User: What surface of the target, a DUF1801 domain-containing protein from Rhodobacterales, does this minibinder cover?

Target: MGFVLDTRLGTFEDVAAKVPAHRPLLEAIRALVARHAPGAVESASAREGSVWWGMGGNKMKDGFAWAMPHKAHVNFGFMQGAHLPDPQGRLDGTGKSLRHVKLRTPAEVEDPALAALLDAAVAERRAAAEGAPGHDTKG

Starting binder: QEDWTDAEILDFYQNAFSRKQFRELAKLLGLPVEKLTDETMLAIAKAHRSSPEMERIVEIVFEVDSEGDDEQ

Co-folded model of the target and the binder:
């Protein structure tokens, strides 16, 4: 089960190789996204140290989720996180739309609340992509 | 090229960096630190997006963990 890879700014491997202590956690997050959004576009920024998933190649317009390792944890974020149902209070962060969950171990990726947040994020962005005229011409 | 608006850049970076990390970067860049404004955070975010040297500076500052979040 795989992604459509957008490698213009780097790859998942470029990010994971820089943070070997977080690699198993990043791989668990990537696998979760692949299960819940088969065929999503995966892009990475080697420079930013981030991995992104979306309905197309424009991170801010098409993206539903991202992951960014920090020193002691990985942020797993949702582009429309401020608007997602969050009954377990898992979302952290400030700003207009983006929110994240701080993850420290691969076992934490198995939390059903996280899968529910991801499903809601995917559904929101899929609906937006379906309604956008001419989105295929963006490249 | 990713053409993010200023609002999008700020929204992402408020989730990517802690406020402690923003203050450390502001000090290094000679920007105001007493009241960490959206304008200051945006300037830091834009520098990080555009400069390999800024990326290296951010890595050094990232060794200063967010208080209360990253003590483990």
């Amino acid at each position: 089960m795989g992604f459509v890879l957008d490698t213009r700014l780097g790859t998942f491997e470029d990010v994971a190789a820089k943070v070997p202590a977080h690699r198993p956690l990043l791989e668990a997050i990537r696998a979760l996204v692949a299960r819940h959004a088969p065929g999503a576009v995966e892009s990475a920024s080697a420079r930013e140290g981030s991995v992104w998933w979306g309905m197309g190649g424009n991170k801010m317009k098409d993206g539903f989720a991202w992951a960014m390792p920090h020193k002691a944890h990985v942020n797993f974020g949702f582009m429309q996180g401020a608007h997602l149902p969050d009954p377990q209070g898992r979302l952290d962060g400030t700003g207009k739309s983006l929110r994240h969950v701080k993850l420290r171990t691969p076992a934490e990726v198995e939390d059903p609340a996280l899968a529910a947040l991801l499903d809601a994020a995917v559904a929101e962005r899929r609906a937006a992509a379906e309604g956008a005229p001419g989105h295929d011409t963006k490249g | 090229q990713e053409d993010w608006t200023d609002a999008e850049i700020l929204d992402f970076y408020q989730n990517a960096f802690s406020r402690k990390q923003f203050r450390e970067l502001a000090k290094l860049l000679g920007l105001p630190v007493e009241k960490l404004t959206d304008e200051t955070m945006l300037a830091i975010a834009k520098a990080h997006r555009s400069s390999p040297e800024m990326e290296r500076i951010v890595e050094i500052v990232f060794e200063v963990d967010s208080e209360g979040d990253d003590e483990q």

Model: Its first helix and the preceding loop cover a hydrophobic patch formed by target Trp52, Met60, Trp66, Met68 and Leu98. Other parts reach the target's charged Lys18, Arg47, Glu48 and Lys71. Every structure and every gain, loss or tie here is calculated, not measured.

User: Each round mutates the best binder so far, the reference. What does p.Asp70Glu do, at a loop position without steady contact?

Model: Predicted affinity is essentially unchanged. The longer acid also finds no lasting partner.

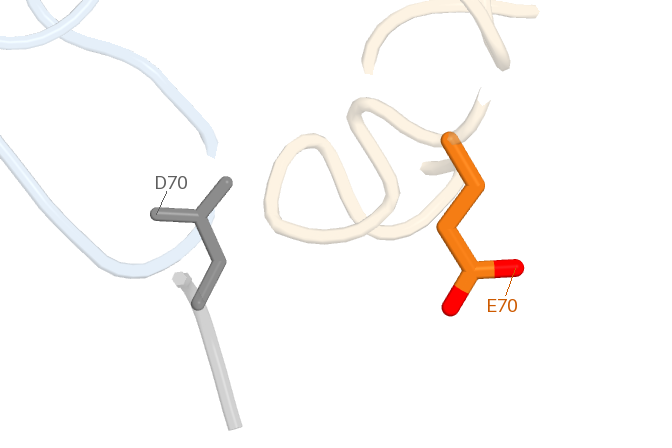
Binder p.Asp70Glu has no target nearby; close-ups show old side chains gray, new ones orange and target residues blue. Dashes in these pictures mark polar contacts in a single prediction; the text counts only contacts that most of the models share.

User: And p.Ser51His with p.Phe62Asp? Loop Ser51 grazes target Arg47, and Phe62, in helix 4, grazes target Lys71.

Model: The pair is computed to be neutral. Both contacts remain marginal, while binder Ala16 loses its packing and His48 its contacts, apparently at little cost.

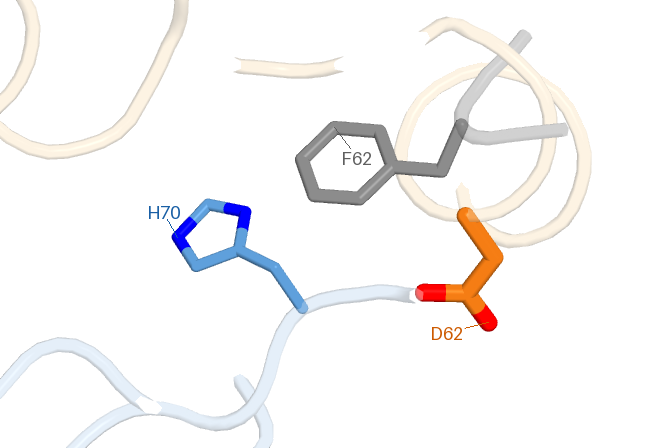
Binder p.Phe62Asp beside target His70.

User: Loop Trp4 rests against target Trp52, Lys59 and Met60. How does p.Trp4Phe fare?

Model: It is expected to reduce affinity. No reliable pose emerges; the smaller ring may cover this patch too poorly.

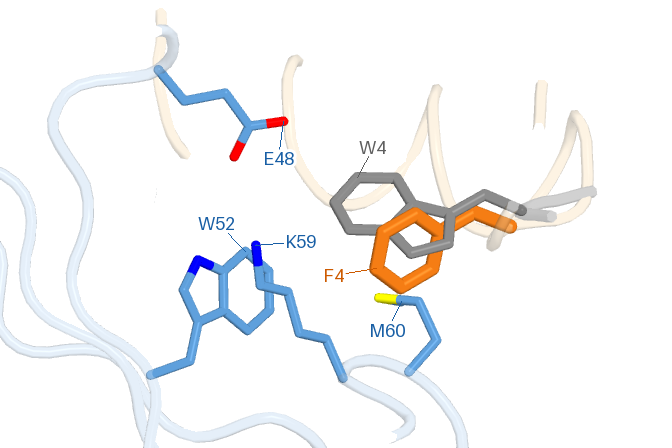
Binder p.Trp4Phe, overlaid on the reference pose, near target Trp52, Lys59 and Met60.

User: What about p.Ser51His with p.Phe62Ile, at those lightly touching positions?

Model: This is a poorer predicted binder, with uncertain placement. His51 is tolerated alongside Asp62, which points toward isoleucine, though the contacts offer no explanation.

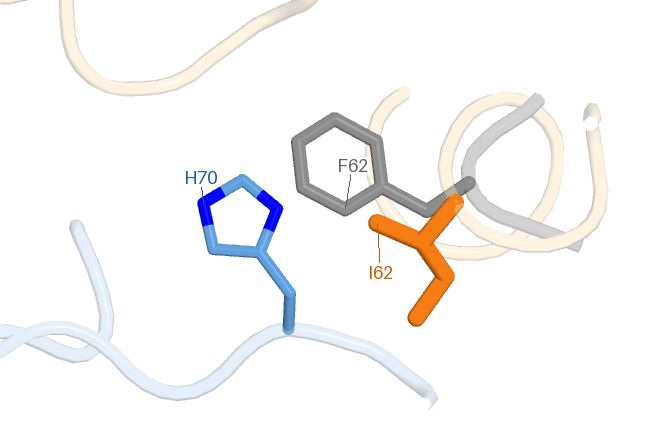
Binder p.Phe62Ile, overlaid on the reference pose, near target His70.

User: Next come p.Trp4Lys and p.Asn15Leu. Besides Trp4's packing, what is involved?

Model: Asn15, in helix 1, lies against target Trp66 and Leu98 and hydrogen-bonds to Asn75, His100 and the Leu98 backbone. The pair is computed to be unfavorable and has no dependable pose. Losing either the aromatic ring or the amide could be responsible.

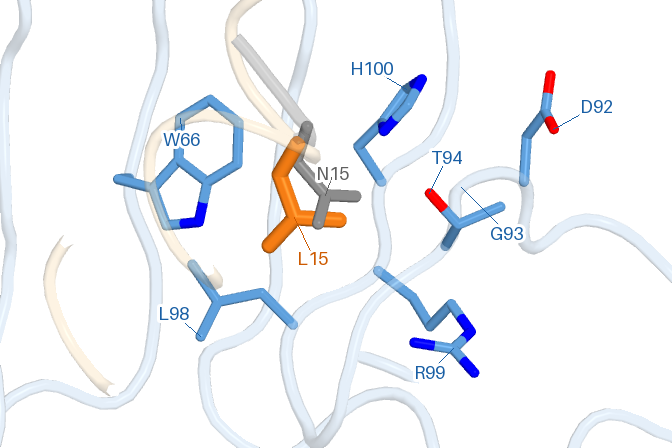
Binder p.Asn15Leu, overlaid on the reference pose, near target Trp66, Leu98 and His100.

User: And p.Asp11Asn with p.Asp69Lys? Asp11, in helix 1, hydrogen-bonds to the target backbone at Lys96, Ser97 and Leu98; loop Asp69 has no stable partner.

Model: Together they are expected to reduce affinity, and the pose is unresolved. A carboxylate probably suits that run of backbone NH groups better than an amide, but neither mutation is isolated.

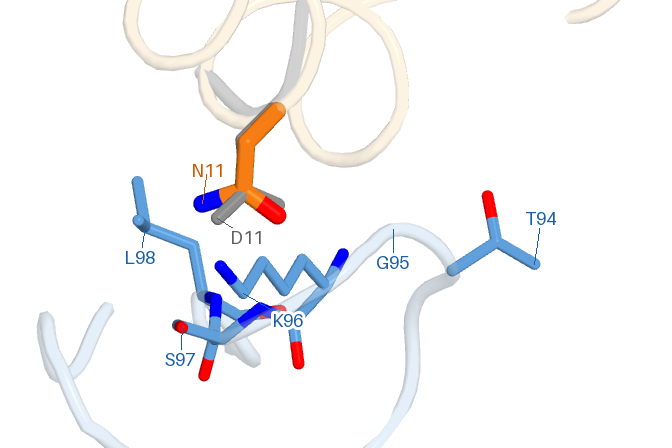
Binder p.Asp11Asn, overlaid on the reference pose, near target Lys96, Ser97 and Leu98.

User: What of p.Ala47Asn with p.Glu63Arg? Binder Ala47, in helix 3, makes no steady contact; Glu63, in helix 4, brushes target Lys71.

Model: The result is a poorer predicted binder that cannot be placed with confidence. Arginine might repel Lys71, although Asn47 could also contribute.

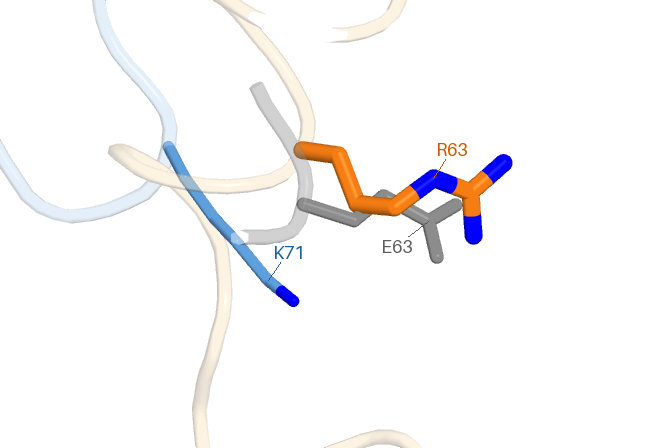
Binder p.Glu63Arg, overlaid on the reference pose, near target Lys71.

User: Arg23, in helix 2, has no lasting target contact. What does p.Arg23Lys do?

Model: Expected affinity stays level. Lysine keeps the charge and stays clear too, while binder Ala16 and His48 shed contacts.

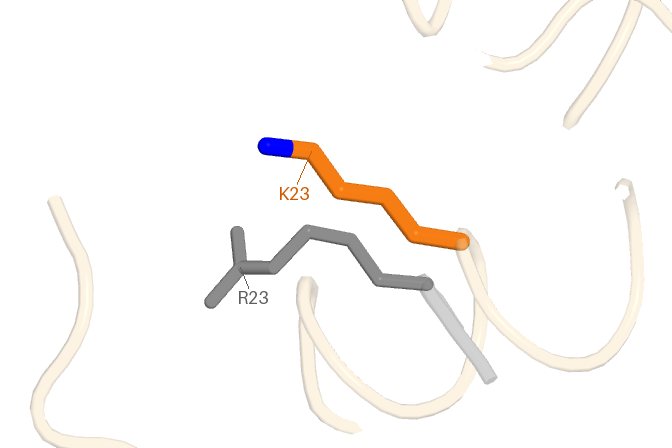
Binder p.Arg23Lys, with no target residue nearby.

User: How about p.Glu2Arg with p.Asn15Ala? Loop Glu2 leans on target Lys59, and Asn15 makes the hydrogen bonds described earlier.

Model: These are computed to be unfavorable, leaving no trustworthy pose. Charge repulsion near Lys59 and loss of the amide are both plausible causes.

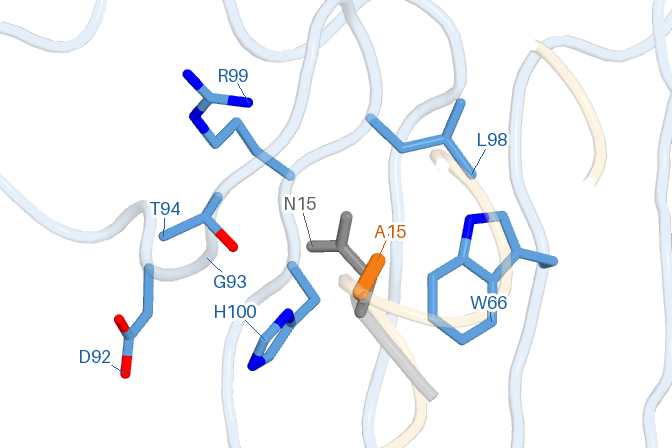
Binder p.Asn15Ala, overlaid on the reference pose, near target Trp66, Leu98 and His100.

User: And p.Phe12Ile with p.Phe62Val? Phe12, in helix 1, sits against target Trp52, Trp66 and Leu98, while Phe62 skims Lys71.

Model: They are expected to reduce affinity, with placement again unclear. Isoleucine may underfill the hydrophobic patch, but Val62 could share the blame.

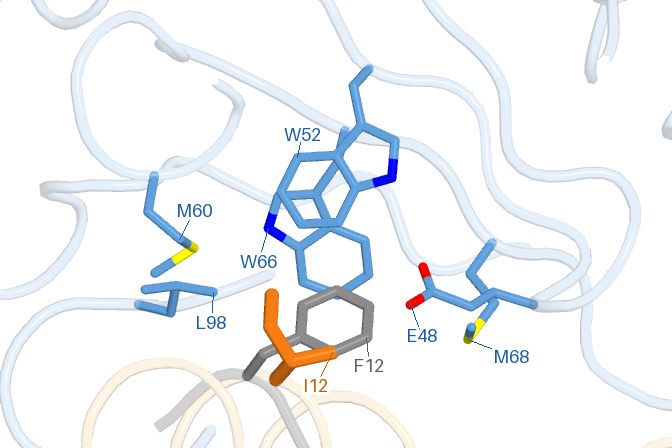
Binder p.Phe12Ile, overlaid on the reference pose, near target Trp52, Trp66 and Leu98.

User: What about p.Phe12Trp, on that same patch?

Model: It is a better predicted binder and becomes the reference. Trp12 keeps target Trp66 and Leu98 and reaches Glu48, Lys59 and Met60, so its broader ring probably fills the site better. Binder Met54 now meets target Arg47, though Trp4 and Trp12 no longer pack against Trp52, and Ala16 loosens.

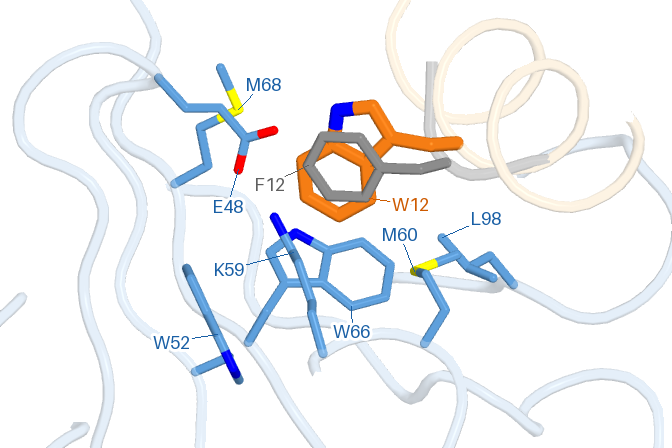
Binder p.Phe12Trp among target Glu48, Lys59, Met60, Trp66 and Leu98.

User: Asn15 still bonds to target Leu98 and His100. What does p.Asn15Leu do alone?

Model: It is computed to be unfavorable, with no convincing pose. Leucine, like alanine, lacks side-chain hydrogen bonding, which suggests the amide matters.

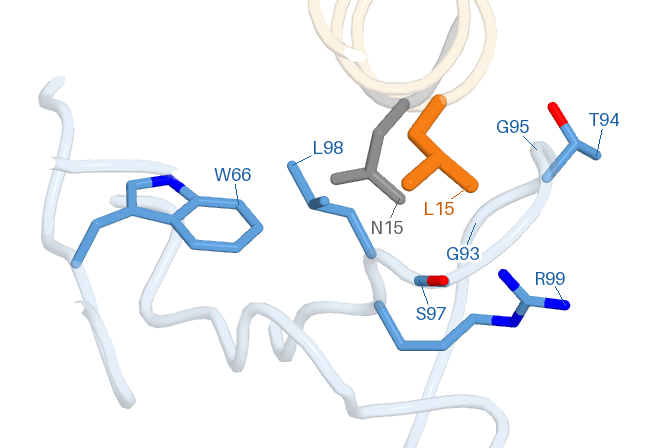
Binder p.Asn15Leu, overlaid on the reference pose, near target Trp66 and Leu98.

User: Neither loop Pro32 nor Val58, in helix 4, holds onto the target. What follows from p.Pro32Glu with p.Val58Arg?

Model: They are expected to enhance affinity greatly, and both enter the reference. Arg58 lies against target Glu48 and hydrogen-bonds to the backbone of Ala46, Arg47 and Glu48. Binder Trp12 adds target Ser50, and Glu59 forms a salt bridge with target Lys18. Arginine's long reach to backbone carbonyls is the likelier cause, since Glu32 stays unengaged, but it is not isolated.

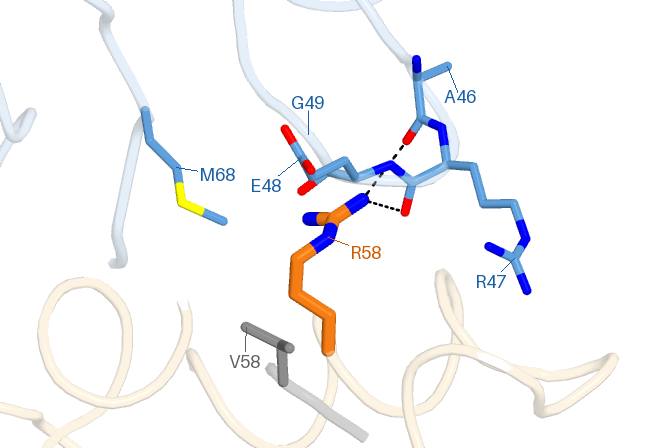
Binder p.Val58Arg beside target Ala46, Arg47 and Glu48.

User: And p.Trp12Phe with p.Arg58Thr, changing the ring on the patch and the residue bonding to that loop?

Model: This is a far poorer predicted binder. Phe12 covers only target Trp52, Met60 and Leu98, and Thr58 makes no lasting contact. Both losses plausibly matter.

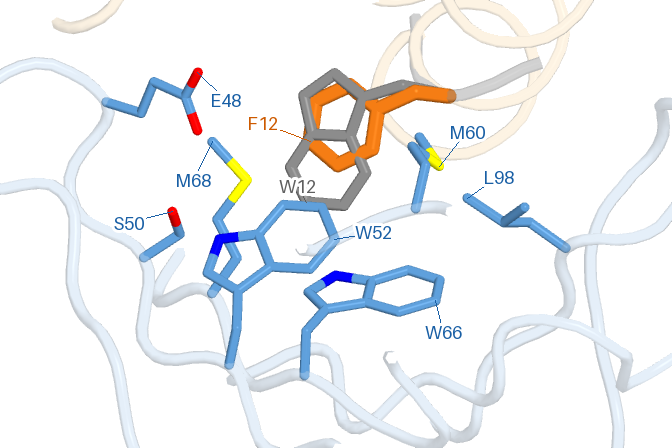
Binder p.Trp12Phe near target Trp52, Met60, Trp66 and Leu98.

User: What about p.Ala16Thr with p.Asp70Glu? Ala16, in helix 1, just brushes target Met68 and His70; binder Asp70 remains unpartnered.

Model: The pair is computed to be favorable and joins the reference. Thr16 settles against Met68, while Trp12 gives up target Ser50. Threonine's extra bulk probably helps, since Glu70 makes no steady contact and is neutral alone in the starting binder.

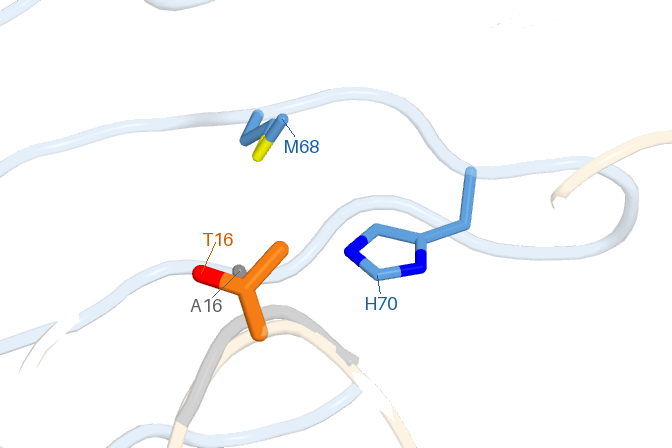
Binder p.Ala16Thr beside target Met68 and His70.

User: Glu8, in helix 1, packs against target Met60. How does p.Glu8Met fare?

Model: It is expected to reduce affinity sharply. Met8 still touches Met60, so the contacts do not explain this; the lost negative charge may matter.

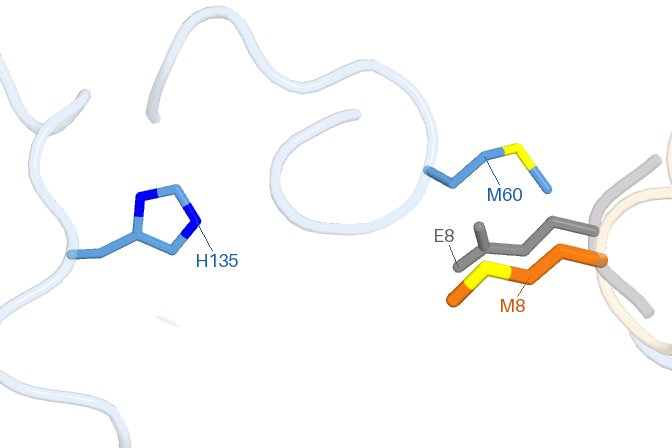
Binder p.Glu8Met near target Met60 and His135.

User: And p.Glu55Trp with p.Phe62Leu, in helix 4? Glu55 forms a salt bridge with target Lys18, and Phe62 now rests on target Met68 and His70.

Model: The variant is a poorer predicted binder. Trp55 spreads over target Val15, Lys18, Ala46, Glu48 and Gly49, while Leu62 keeps only His70. Binder Arg58 trades its Arg47 bond for contacts with target Met68 and Pro69. The added packing apparently cannot offset the lost salt bridge and other contacts.

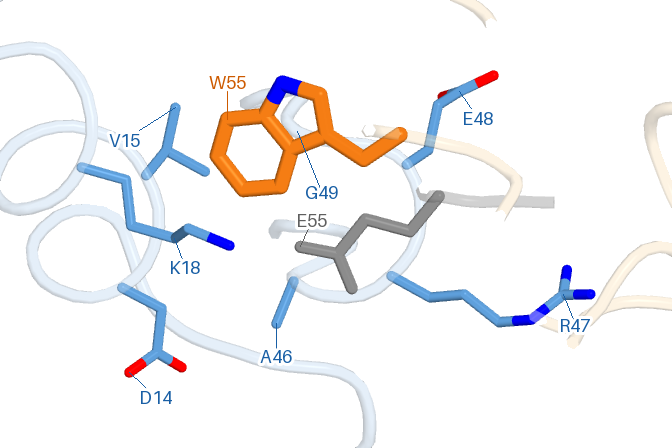
Binder p.Glu55Trp near target Val15, Lys18, Ala46 and Glu48.

User: Which design is best overall, and what does this target want?

Model: The design carrying p.Phe12Trp, p.Ala16Thr, p.Pro32Glu, p.Val58Arg and p.Asp70Glu is a far better predicted binder than the start, with a confidently modelled interface.

Final binder: QEDWTDAEILDWYQNTFSRKQFRELAKLLGLEVEKLTDETMLAIAKAHRSSPEMERIREIVFEVDSEGDEEQ

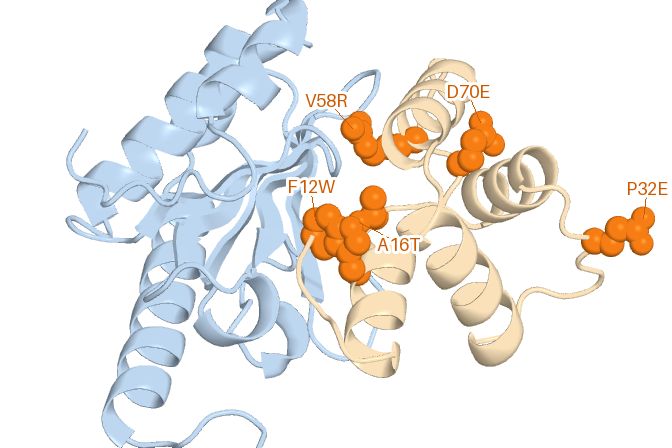
The final complex, with the target pale blue, the binder pale orange and mutated side chains as orange spheres.

The predictions favor tryptophan at binder positions 4 and 12, over the hydrophobic patch around target Met60, with Asn15 bonding to target Leu98 and His100. They also favor keeping Glu8, for reasons that remain unclear.

Paired mutations give less certain support to binder Asp11 against the target's Lys96–Leu98 backbone, Arg58 against its Arg47–Glu48 backbone, and Thr16 and Phe62 on its Met68. Acids at binder positions 2, 55, 59 and 63 complement target Arg8, Lys18 and Lys71 in the final model.

The predictions argue against shrinking the tryptophans, making positions 8 or 15 hydrophobic and, more tentatively, replacing acids that face the target's positive charges.